Designing a minibinder for the helical surface of mouse DNAJC7

A protein surface that offers a binder both grease and polar groups sets an awkward problem. The greasy parts reward close-fitting side chains, while the polar parts lose their bonds to water when covered and need something in return. This site on DNAJC7 (DnaJ heat shock protein family member C7, an Hsp40 co-chaperone, here from mouse) is of that kind. It is built mostly from helices, with an exposed tryptophan, several smaller hydrophobic residues and a run of glutamines. The binder is a small helical protein of 81 residues. Every structure and every outcome described here was computed, and none was measured in a laboratory.

The target's sequence: MAATAECDVVMAATEPELLEDEDAKREAESFKEQGNAYYAKKDYNEAYNYYTKAIDMCPNNASYYGNRAATLMMLGRFREALGDAQQSVRLDDSFVRGHLREGKCHLSLGNAMAACRSFQRALELDHKNAQAQQEIGFQVWKCTSLDSAGLACVRPSSQ
The starting binder's sequence: MSEEEKEELVEEIVEKYREKLEENGGDSEESIEKRRELARKIVEKVADYPVELIILVVEIAMNNGIESIEEADEYFESASQ

The predicted pose of the binder on its target:
Amino acid sequence: MAATAECDVVMAATEPELLEDEDAKREAESFKEQGNAYYAKKDYNEAYNYYTKAIDMCPNNASYYGNRAATLMMLGRFREALGDAQQSVRLDDSFVRGHLREGKCHLSLGNAMAACRSFQRALELDHKNAQAQQEIGFQVWKCTSLDSAGLACVRPSSQ
Amino acid sequence: MSEEEKEELVEEIVEKYREKLEENGGDSEESIEKRRELARKIVEKVADYPVELIILVVEIAMNNGIESIEEADEYFESASQ
């Protein structure tokens, strides 16, 4: 049963509420786009707020949780980020990026074995995914460079 | 990780790689030694991580045709973009 399908099922389904759910989907996507804009400006507190609004409107969309997880990581709120990353893959287990984000969260929390399992699941979904392979390597590679961790690294906490 | 532990890990990875190559037709001893040297350098760089994660990174490098630590730097660093 697909988690994002609850909004889609209602949209495709038999109920008069289809129009309201369509409006909710449109509004949620608008909130997500606003969150993306704030994220790009590095205003992560506002990005968090808008992704939360998107989730409030459509709580079964895996990508909204994935985006909020990434935002929480930039804010240094790693346990919250892990929760959102795990929800994103619970909603869509085939979401390679969600598994990558879960692995990054685990790595940031010092749970390197759990990170490894998450990264392996991402590669199991697409063994030929060079972008995923590079991302996994980068996360491990970059975090061994202590000084670079503070600016562009997935690990905002000092190592 | 001690130098002994690093060398044991390198040898474990190389032996696994050698077994994979034999299944696919084998390779020269020179090619195997090149892979061993790469594995040593990668293990040294990421030695603070658990063995399972170190192995994963080395395998990613080998599976993508990376032959030197300089190539590994370029390959992995490019993902930050």
């Amino acid at each position: 049963m697909a988690a994002t399908a609850e909004c889609d099922v209602v949209m495709a389904a038999t109920e008069p509420e289809l129009l309201e759910d369509e409006d909710a989907k449109r509004e949620a996507e608008s909130f997500k786009e606003q969150g993306n804009a704030y994220y790009a400006k590095k205003d992560y507190n506002e990005a968090y707020n808008y992704y939360t609004k998107a989730i409030d409107m459509c709580p079964n969309n895996a990508s909204y949780y994935g985006n909020r997880a990434a935002t929480l990581m930039m804010l240094g709120r790693f346990r919250e980020a892990l929760g959102d990353a795990q929800q994103s893959v619970r909603l869509d287990d085939s979401f390679v990026r969600g598994h990558l984000r879960e692995g990054k969260c685990h790595l940031s929390l010092g749970n390197a074995m759990a990170a490894c399992r998450s990264f392996q699941r991402a590669l199991e979904l697409d063994h030929k995914n060079a972008q995923a392979q590079q991302e996994i390597g980068f996360q491990v590679w970059k975090c061994t460079s202590l000084d670079s961790a503070g600016l562009a690294c997935v690990r905002p906490s000092s190592q | 990780m001690s130098e002994e532990e690093k060398e044991e890990l390198v040898e474990e990875i190389v032996e696994k790689y050698r077994e994979k190559l034999e299944e696919n037709g084998g390779d020269s001893e020179e090619s195997i030694e090149k892979r061993r040297e790469l594995a040593r350098k990668i293990v040294e760089k990421v030695a603070d991580y658990p063995v399972e994660l170190i192995i994963l990174v080395v395998e990613i490098a080998m599976n993508n045709g990376i032959e030197s630590i300089e190539e590994a730097d370029e390959y992995f660093e490019s993902a930050s973009q």

In the starting model, much of the binder gathered around the target's W141. I42 and K45 reached it from the binder's helix 2, V57 from helix 3, and I69, A72, D73 and F76 from helix 4. L53, on helix 3, filled a greasy patch formed by the target's C116, F119 and V140. At the glutamine-rich edge, N64, Y75 and S78 made hydrogen bonds. Each step below changed the running best, and a step's replacements were kept only if the result was predicted to be better.

Step 1 paired K45A on helix 2 with L53A on helix 3. With both in place, the complex was predicted to form far less readily, so the starting design stayed the running best. K45 had lain against the target's W141, and L53 against C116, F119 and V140. The model could no longer place the binder with confidence, so there are no new contacts to compare. Alanine is much smaller than either original, and lost packing is a likely reason, though the pair can't be separated.

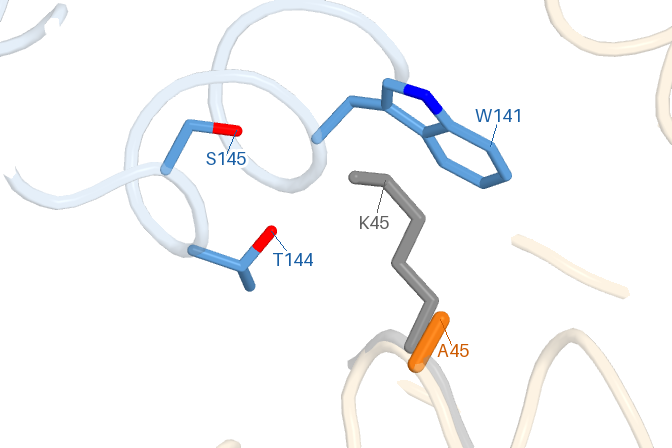
K45A, with the old side chain in gray, the new one in orange and the target's W141, T144 and S145 in blue; the variant is laid onto the earlier design's pose. Here and below, any dashes link polar atoms that lie close in one sampled model; some don't hold up in repeat predictions, and the text doesn't count them.

Step 2 combined E52I, at the start of helix 3, with F76L on helix 4. The change seemed to hurt badly, by the model's estimate, and was dropped. E52 had rested on the target's M113, and F76 on G137 and W141. No trustworthy arrangement came back for either new residue. Leucine is greasy but has no aromatic ring, which may matter beside a tryptophan; the share owed to E52I is unknown.

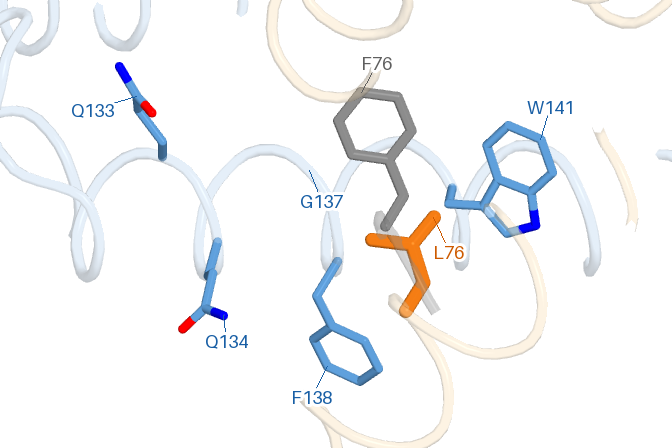
F76L beside the target's Q133, Q134, G137, F138 and W141.

Step 3 tried F76L again, this time with I69V, also on helix 4. After these replacements the binder was predicted to hold the target much more loosely than the running best did, and neither was kept. Both original residues had packed against the target's W141. Valine is slightly smaller than isoleucine, and leucine lacks phenylalanine's ring, so the tryptophan may have been less well covered. The model gave no dependable pose to confirm that.

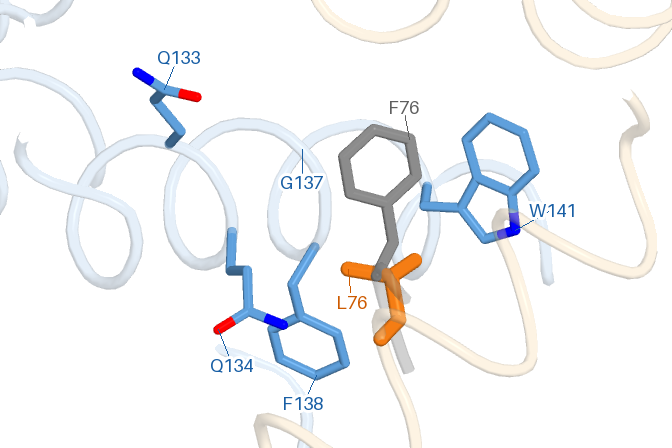
F76L near the target's Q133, Q134, G137, F138 and W141, with the variant laid onto the earlier design's pose.

Step 4 joined F76L to L53F on helix 3. Computed for the pair: much weaker binding to the target, and the running best stood. L53 had nestled against the target's C116, F119 and V140. Phenylalanine is just as greasy but bulkier, so it may not have fitted the space leucine used. With F76L present as well, and the new pose uncertain, that remains a guess.

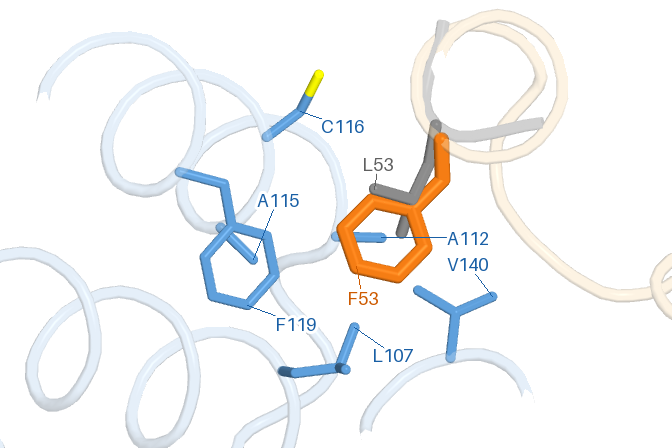
L53F facing the target's L107, A112, A115, C116, F119 and V140, with the variant laid onto the earlier design's pose.

Step 5 moved to the end of helix 4, with Y75I and S78N. Here is what they did to this binder in the model: they lowered its affinity sharply, and both were discarded. Y75 had packed on the target's Q134 and bonded to it through its own backbone, while S78 had made another hydrogen bond to the same glutamine. Isoleucine has no aromatic ring to lay against Q134, which may have cost packing. Asparagine can still form hydrogen bonds but is larger than serine. The model was too unsure of the new interface to show which change mattered.

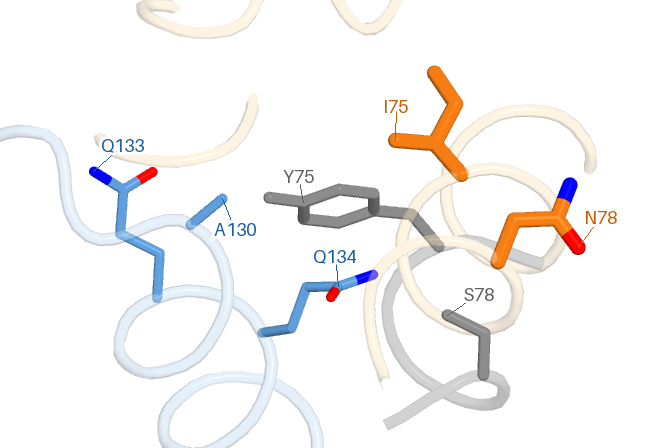
Y75I and S78N by the target's A130, Q133 and Q134, with the variant laid onto the earlier design's pose.

Step 6 made three replacements on helix 4: A72K, F76L and E77D. Per the model, binding moved far downward relative to the running best, which was left unchanged. A72 had sat against the target's W141, F76 had covered W141 and G137, and E77 had made only glancing contact with F138 and W141. Lysine is far longer than alanine and may have lacked room, but F76L came along too, and the pose was again unreliable.

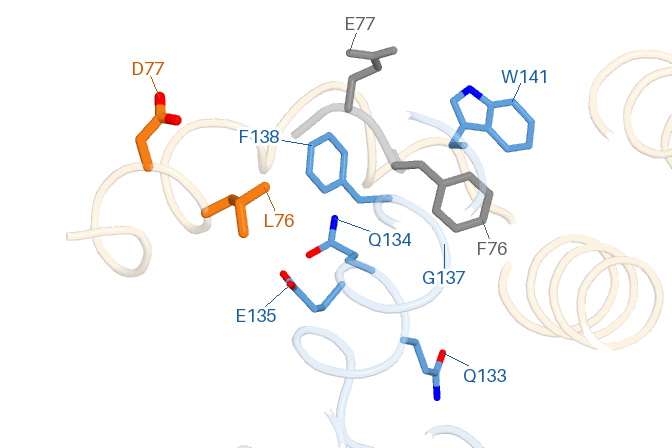
F76L and E77D close to the target's Q133, Q134, E135, G137, F138 and W141, with the variant laid onto the earlier design's pose.

Step 7 put D73S together with F76M, both on helix 4. This complex, too, was predicted to form far less readily, and the edits were not carried forward. D73 had both packed on the target's W141 and hydrogen-bonded to it; F76 had packed on W141 and G137. Serine is shorter than aspartate and uncharged, and methionine has no ring, so either could have weakened the hold on W141. The model settled on no clear replacement contacts.

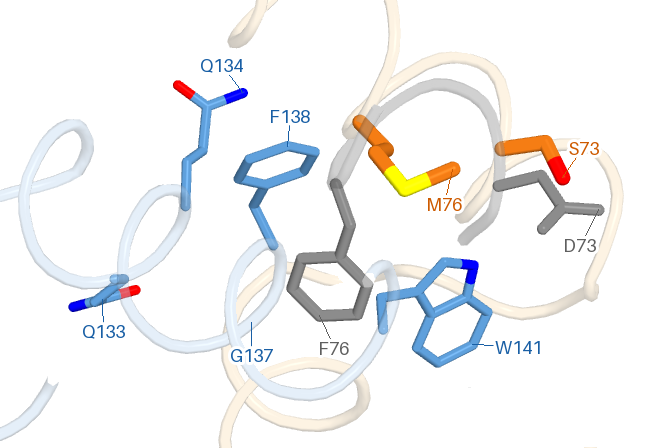
F76M and D73S around the target's Q133, Q134, G137, F138 and W141, with the variant laid onto the earlier design's pose.

Step 8 tested I42L on helix 2 with E52D on helix 3. The pair seemed to hurt in the prediction, plainly though less drastically than the earlier pairs, and was set aside. This time the model did show an interface. L42 still packed on the target's W141, and D52 exchanged E52's contact with M113 for a salt bridge with R117 and a hydrogen bond to Q120. Meanwhile, the binder's Y49 lost its packing on T144 and V57 lost W141. Perhaps the new polar bonds didn't repay that lost packing.

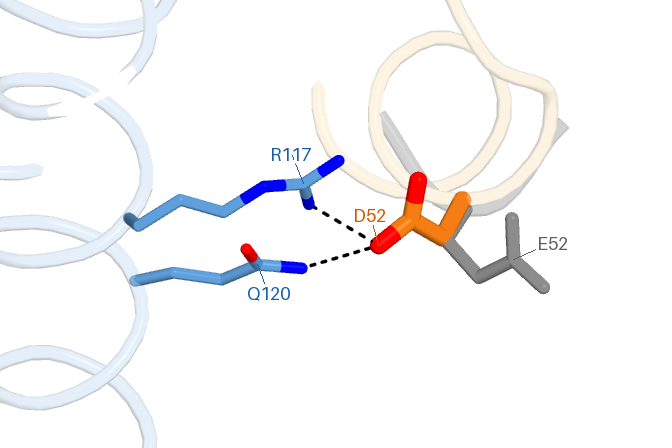
E52D with the target's R117 and Q120, the old binder laid onto the new pose.

Step 9 brought K45M on helix 2 and F76M on helix 4. The binder was then predicted to grip the target much more loosely than the running best did, so the start still led. K45 and F76 had both packed on the target's W141. Methionine keeps much of lysine's length but not its positive charge, which can sit favorably beside an aromatic ring. That may have counted, but F76 had changed too and the modelled contacts were not dependable.

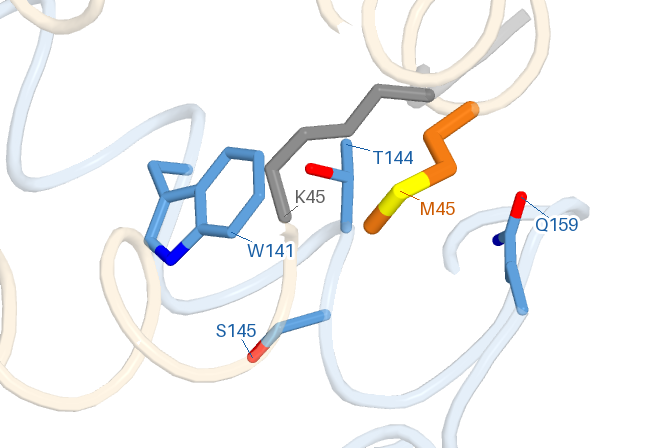
K45M next to the target's W141, T144, S145 and Q159.

Step 10 replaced a residue on helix 3 and another in the tail loop: L56M and A79W. Computed for the two together: tighter binding to the target, and both were carried into a new running best. L56 had only grazed the target's F119, Q120, L123 and I136, whereas M56 packed on all of them. A79 had touched Q134 and F138; W79 covered those and also Q131 and E135. The binder's E77 gained packing on W141, while S80 lost F138. Larger greasy side chains probably buried more of the surface, though the pair was never split.

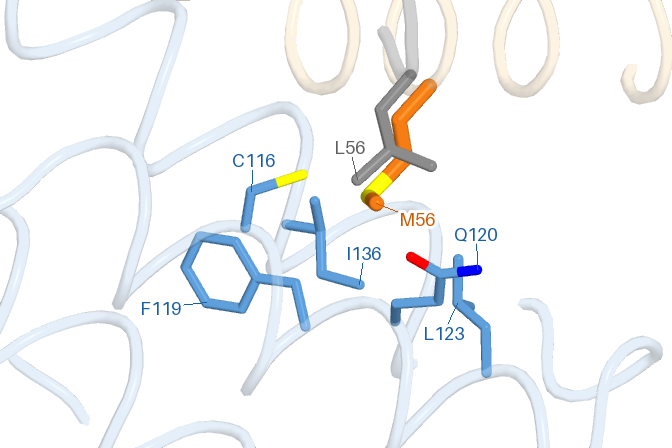
L56M over the target's C116, F119, Q120, L123 and I136.

Step 11 took that design and added L53V on helix 3 and F76N on helix 4. In the model they lowered affinity by a wide margin, and were rejected. L53 now packed on the target's C116 and V140, and F76 still lay on G137 and W141. Valine is smaller than leucine, and asparagine puts a polar group where a greasy ring had been. Either could plausibly leave the surface poorly filled, but the model offered no firm pose.

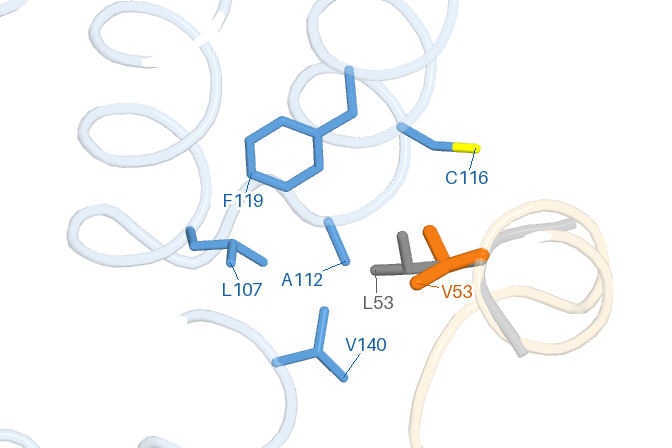
L53V facing the target's L107, A112, C116, F119 and V140, with the variant laid onto the earlier design's pose.

Step 12 set I42M on helix 2 alongside Y75Q on helix 4. Predicted binding fell a long way below the running best, and neither was kept. M42 still packed on the target's W141. Q75, however, had no lasting contact with the target, so both the packing on Q134 and the backbone hydrogen bond were gone. The binder's V46 also lost V140, and V57 and E77 lost W141, while L53 regained F119 and S80 regained F138. Losing tyrosine's ring is a reasonable suspect, though not an isolated one.

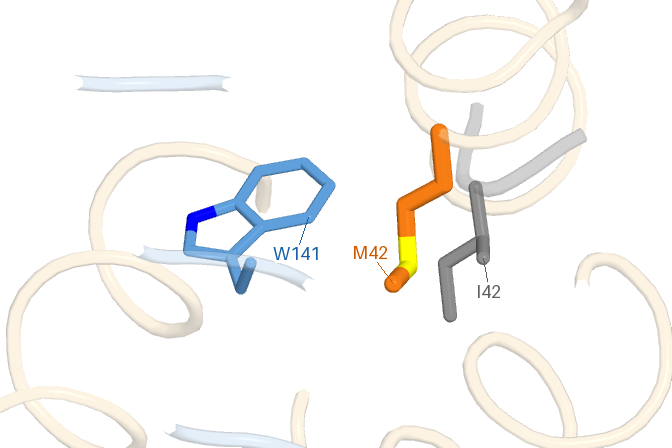
I42M against the target's W141.

Step 13 changed three residues toward the binder's end: D73G, F76Q and W79R. With them, the complex was expected to form far less readily, and the running best was retained. D73 had hydrogen-bonded to the target's W141, F76 had packed on W141 and G137, and W79 had spread over Q131, Q134, E135 and F138. Glycine has no side chain to bond with, and the other two swaps gave up aromatic rings. Any of these might be to blame, since the new pose could not be trusted.

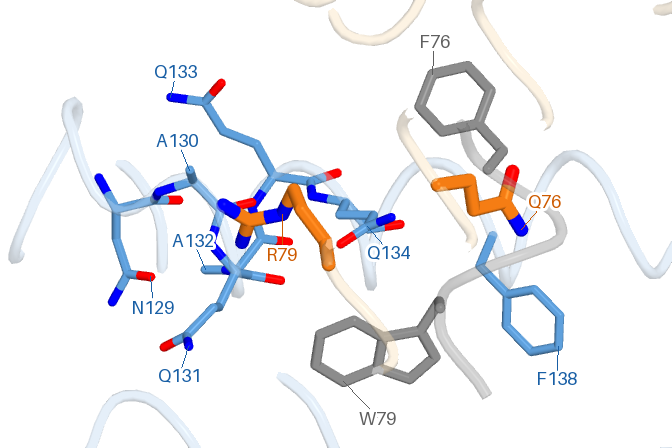
F76Q and W79R near the target's N129, A130, Q131, A132, Q133, Q134 and F138, with the variant laid onto the earlier design's pose.

Step 14 coupled I60N on helix 3 with I69V on helix 4. The change seemed very harmful in the prediction and went no further. I60 had packed on the target's Q133 and I136, and I69 on W141. Asparagine is polar, a poor partner for the greasy I136, and valine offers a little less bulk than isoleucine. The model couldn't resolve what replaced the old contacts.

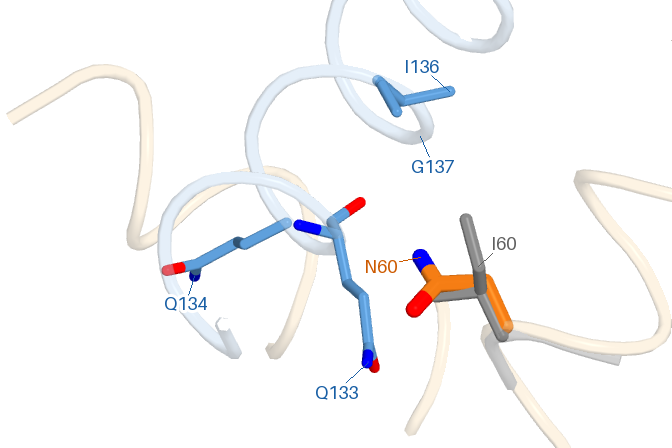
I60N by the target's Q133, Q134, I136 and G137, with the variant laid onto the earlier design's pose.

Step 15 introduced K45Q on helix 2 and F76W on helix 4. The model had the binder holding on much more loosely than the running best, and both were dropped. K45 had packed on the target's W141 and hydrogen-bonded to S145; F76 had kept its place on G137 and W141. Tryptophan is aromatic but larger than phenylalanine, so it may have been too big here. Glutamine, for its part, lacks lysine's charge. Without a confident pose, the two can't be told apart.

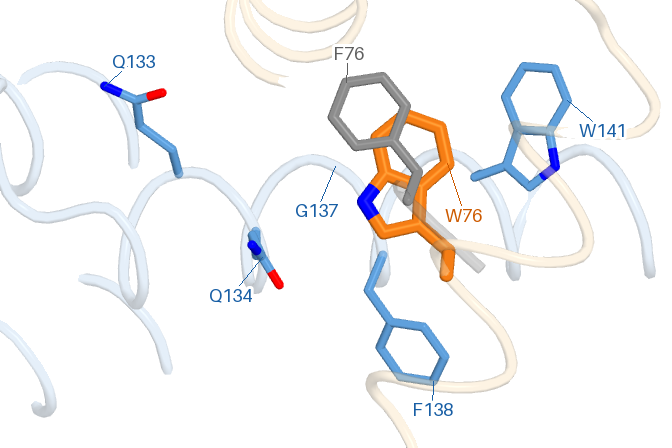
F76W among the target's Q133, Q134, G137, F138 and W141.

Step 16 altered K45R and V46L on helix 2 and E52P at the start of helix 3. Computed for this trio: tighter binding to the target, and all three joined the running best. R45 kept the packing on the target's W141 and added packing on T144, with hydrogen bonds from its side chain to W141's backbone, T144 and S145. L46 still packed on V140, while P52 only brushed M113 and C116. Arginine keeps the positive charge and can form several hydrogen bonds, a likely part of the gain, but no single replacement was tested alone.

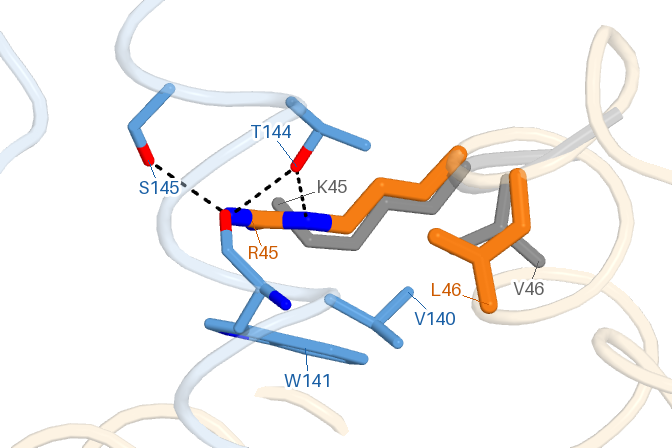
K45R and V46L beside the target's V140, W141, T144 and S145.

Step 17 paired Y17Q on helix 1 with Y49N in the loop before helix 3. In the model they raised affinity, and both were kept. Position 17 had no steady contact with the target before or after. Y49 had packed on the target's V140 and T144; N49 instead made a hydrogen bond to T144. L46 gained packing on W141 and P52 on M113, although R45 lost its packing on T144 and its hydrogen bond to S145. A smaller polar residue may suit T144, but the contacts don't say how much each replacement contributed.

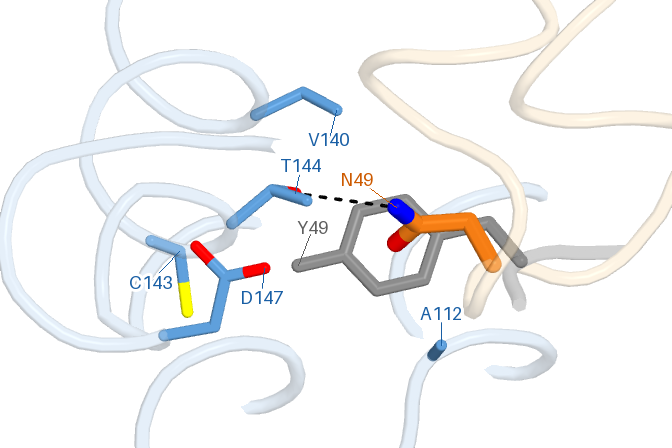
Y49N by the target's A112, V140, C143, T144 and D147.

That design was the overall best, and was predicted to bind far better than the start. It carries Y17Q, K45R, V46L, Y49N, E52P, L56M and A79W.

The final binder's sequence: MSEEEKEELVEEIVEKQREKLEENGGDSEESIEKRRELARKIVERLADNPVPLIIMVVEIAMNNGIESIEEADEYFESWSQ

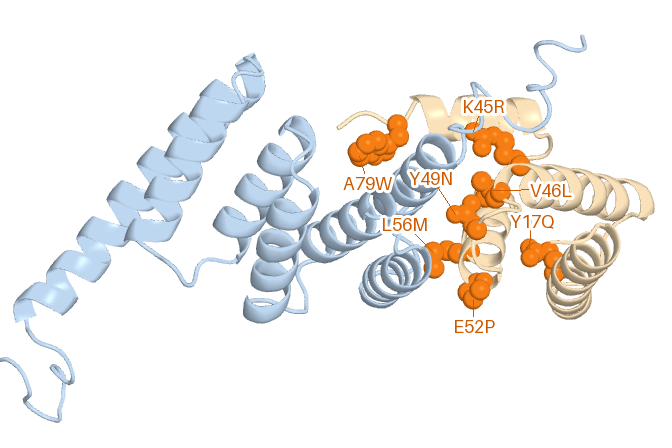
The whole final complex, with the target in pale blue, the binder in pale orange and the side chains that differ from the start as orange spheres.

What does this target want from a binder? Above all, the predictions favor covering W141 well. They favor phenylalanine at position 76: leucine, methionine, asparagine, glutamine and tryptophan all appeared in much weaker designs, though always with other changes. At 45 they favor a long, positively charged side chain. Arginine appeared in an improved design, while alanine, methionine and glutamine did not. Isoleucine at 42 and 69, alanine at 72 and aspartate at 73 are also best kept, on evidence that is just as entangled.

For the greasy patch around C116 and V140, leucine at 53 is favored over smaller alanine and valine or larger phenylalanine. Isoleucine at 60 seems worth keeping near I136, and methionine at 56 and leucine at 46 came with gains. Along the glutamine-rich edge, the predictions favor tyrosine at 75, serine at 78 and a broad tryptophan at 79. At the loop leading into helix 3, asparagine at 49 and proline at 52 arrived in improved designs, whereas isoleucine and aspartate at 52 did not.

What to avoid, on these predictions, is trimming or enlarging the side chains that already fit, putting polar groups in greasy spots, or trusting a new salt bridge to make up for lost packing. Most replacements were tested in company, so these preferences are best read as leads to test one at a time.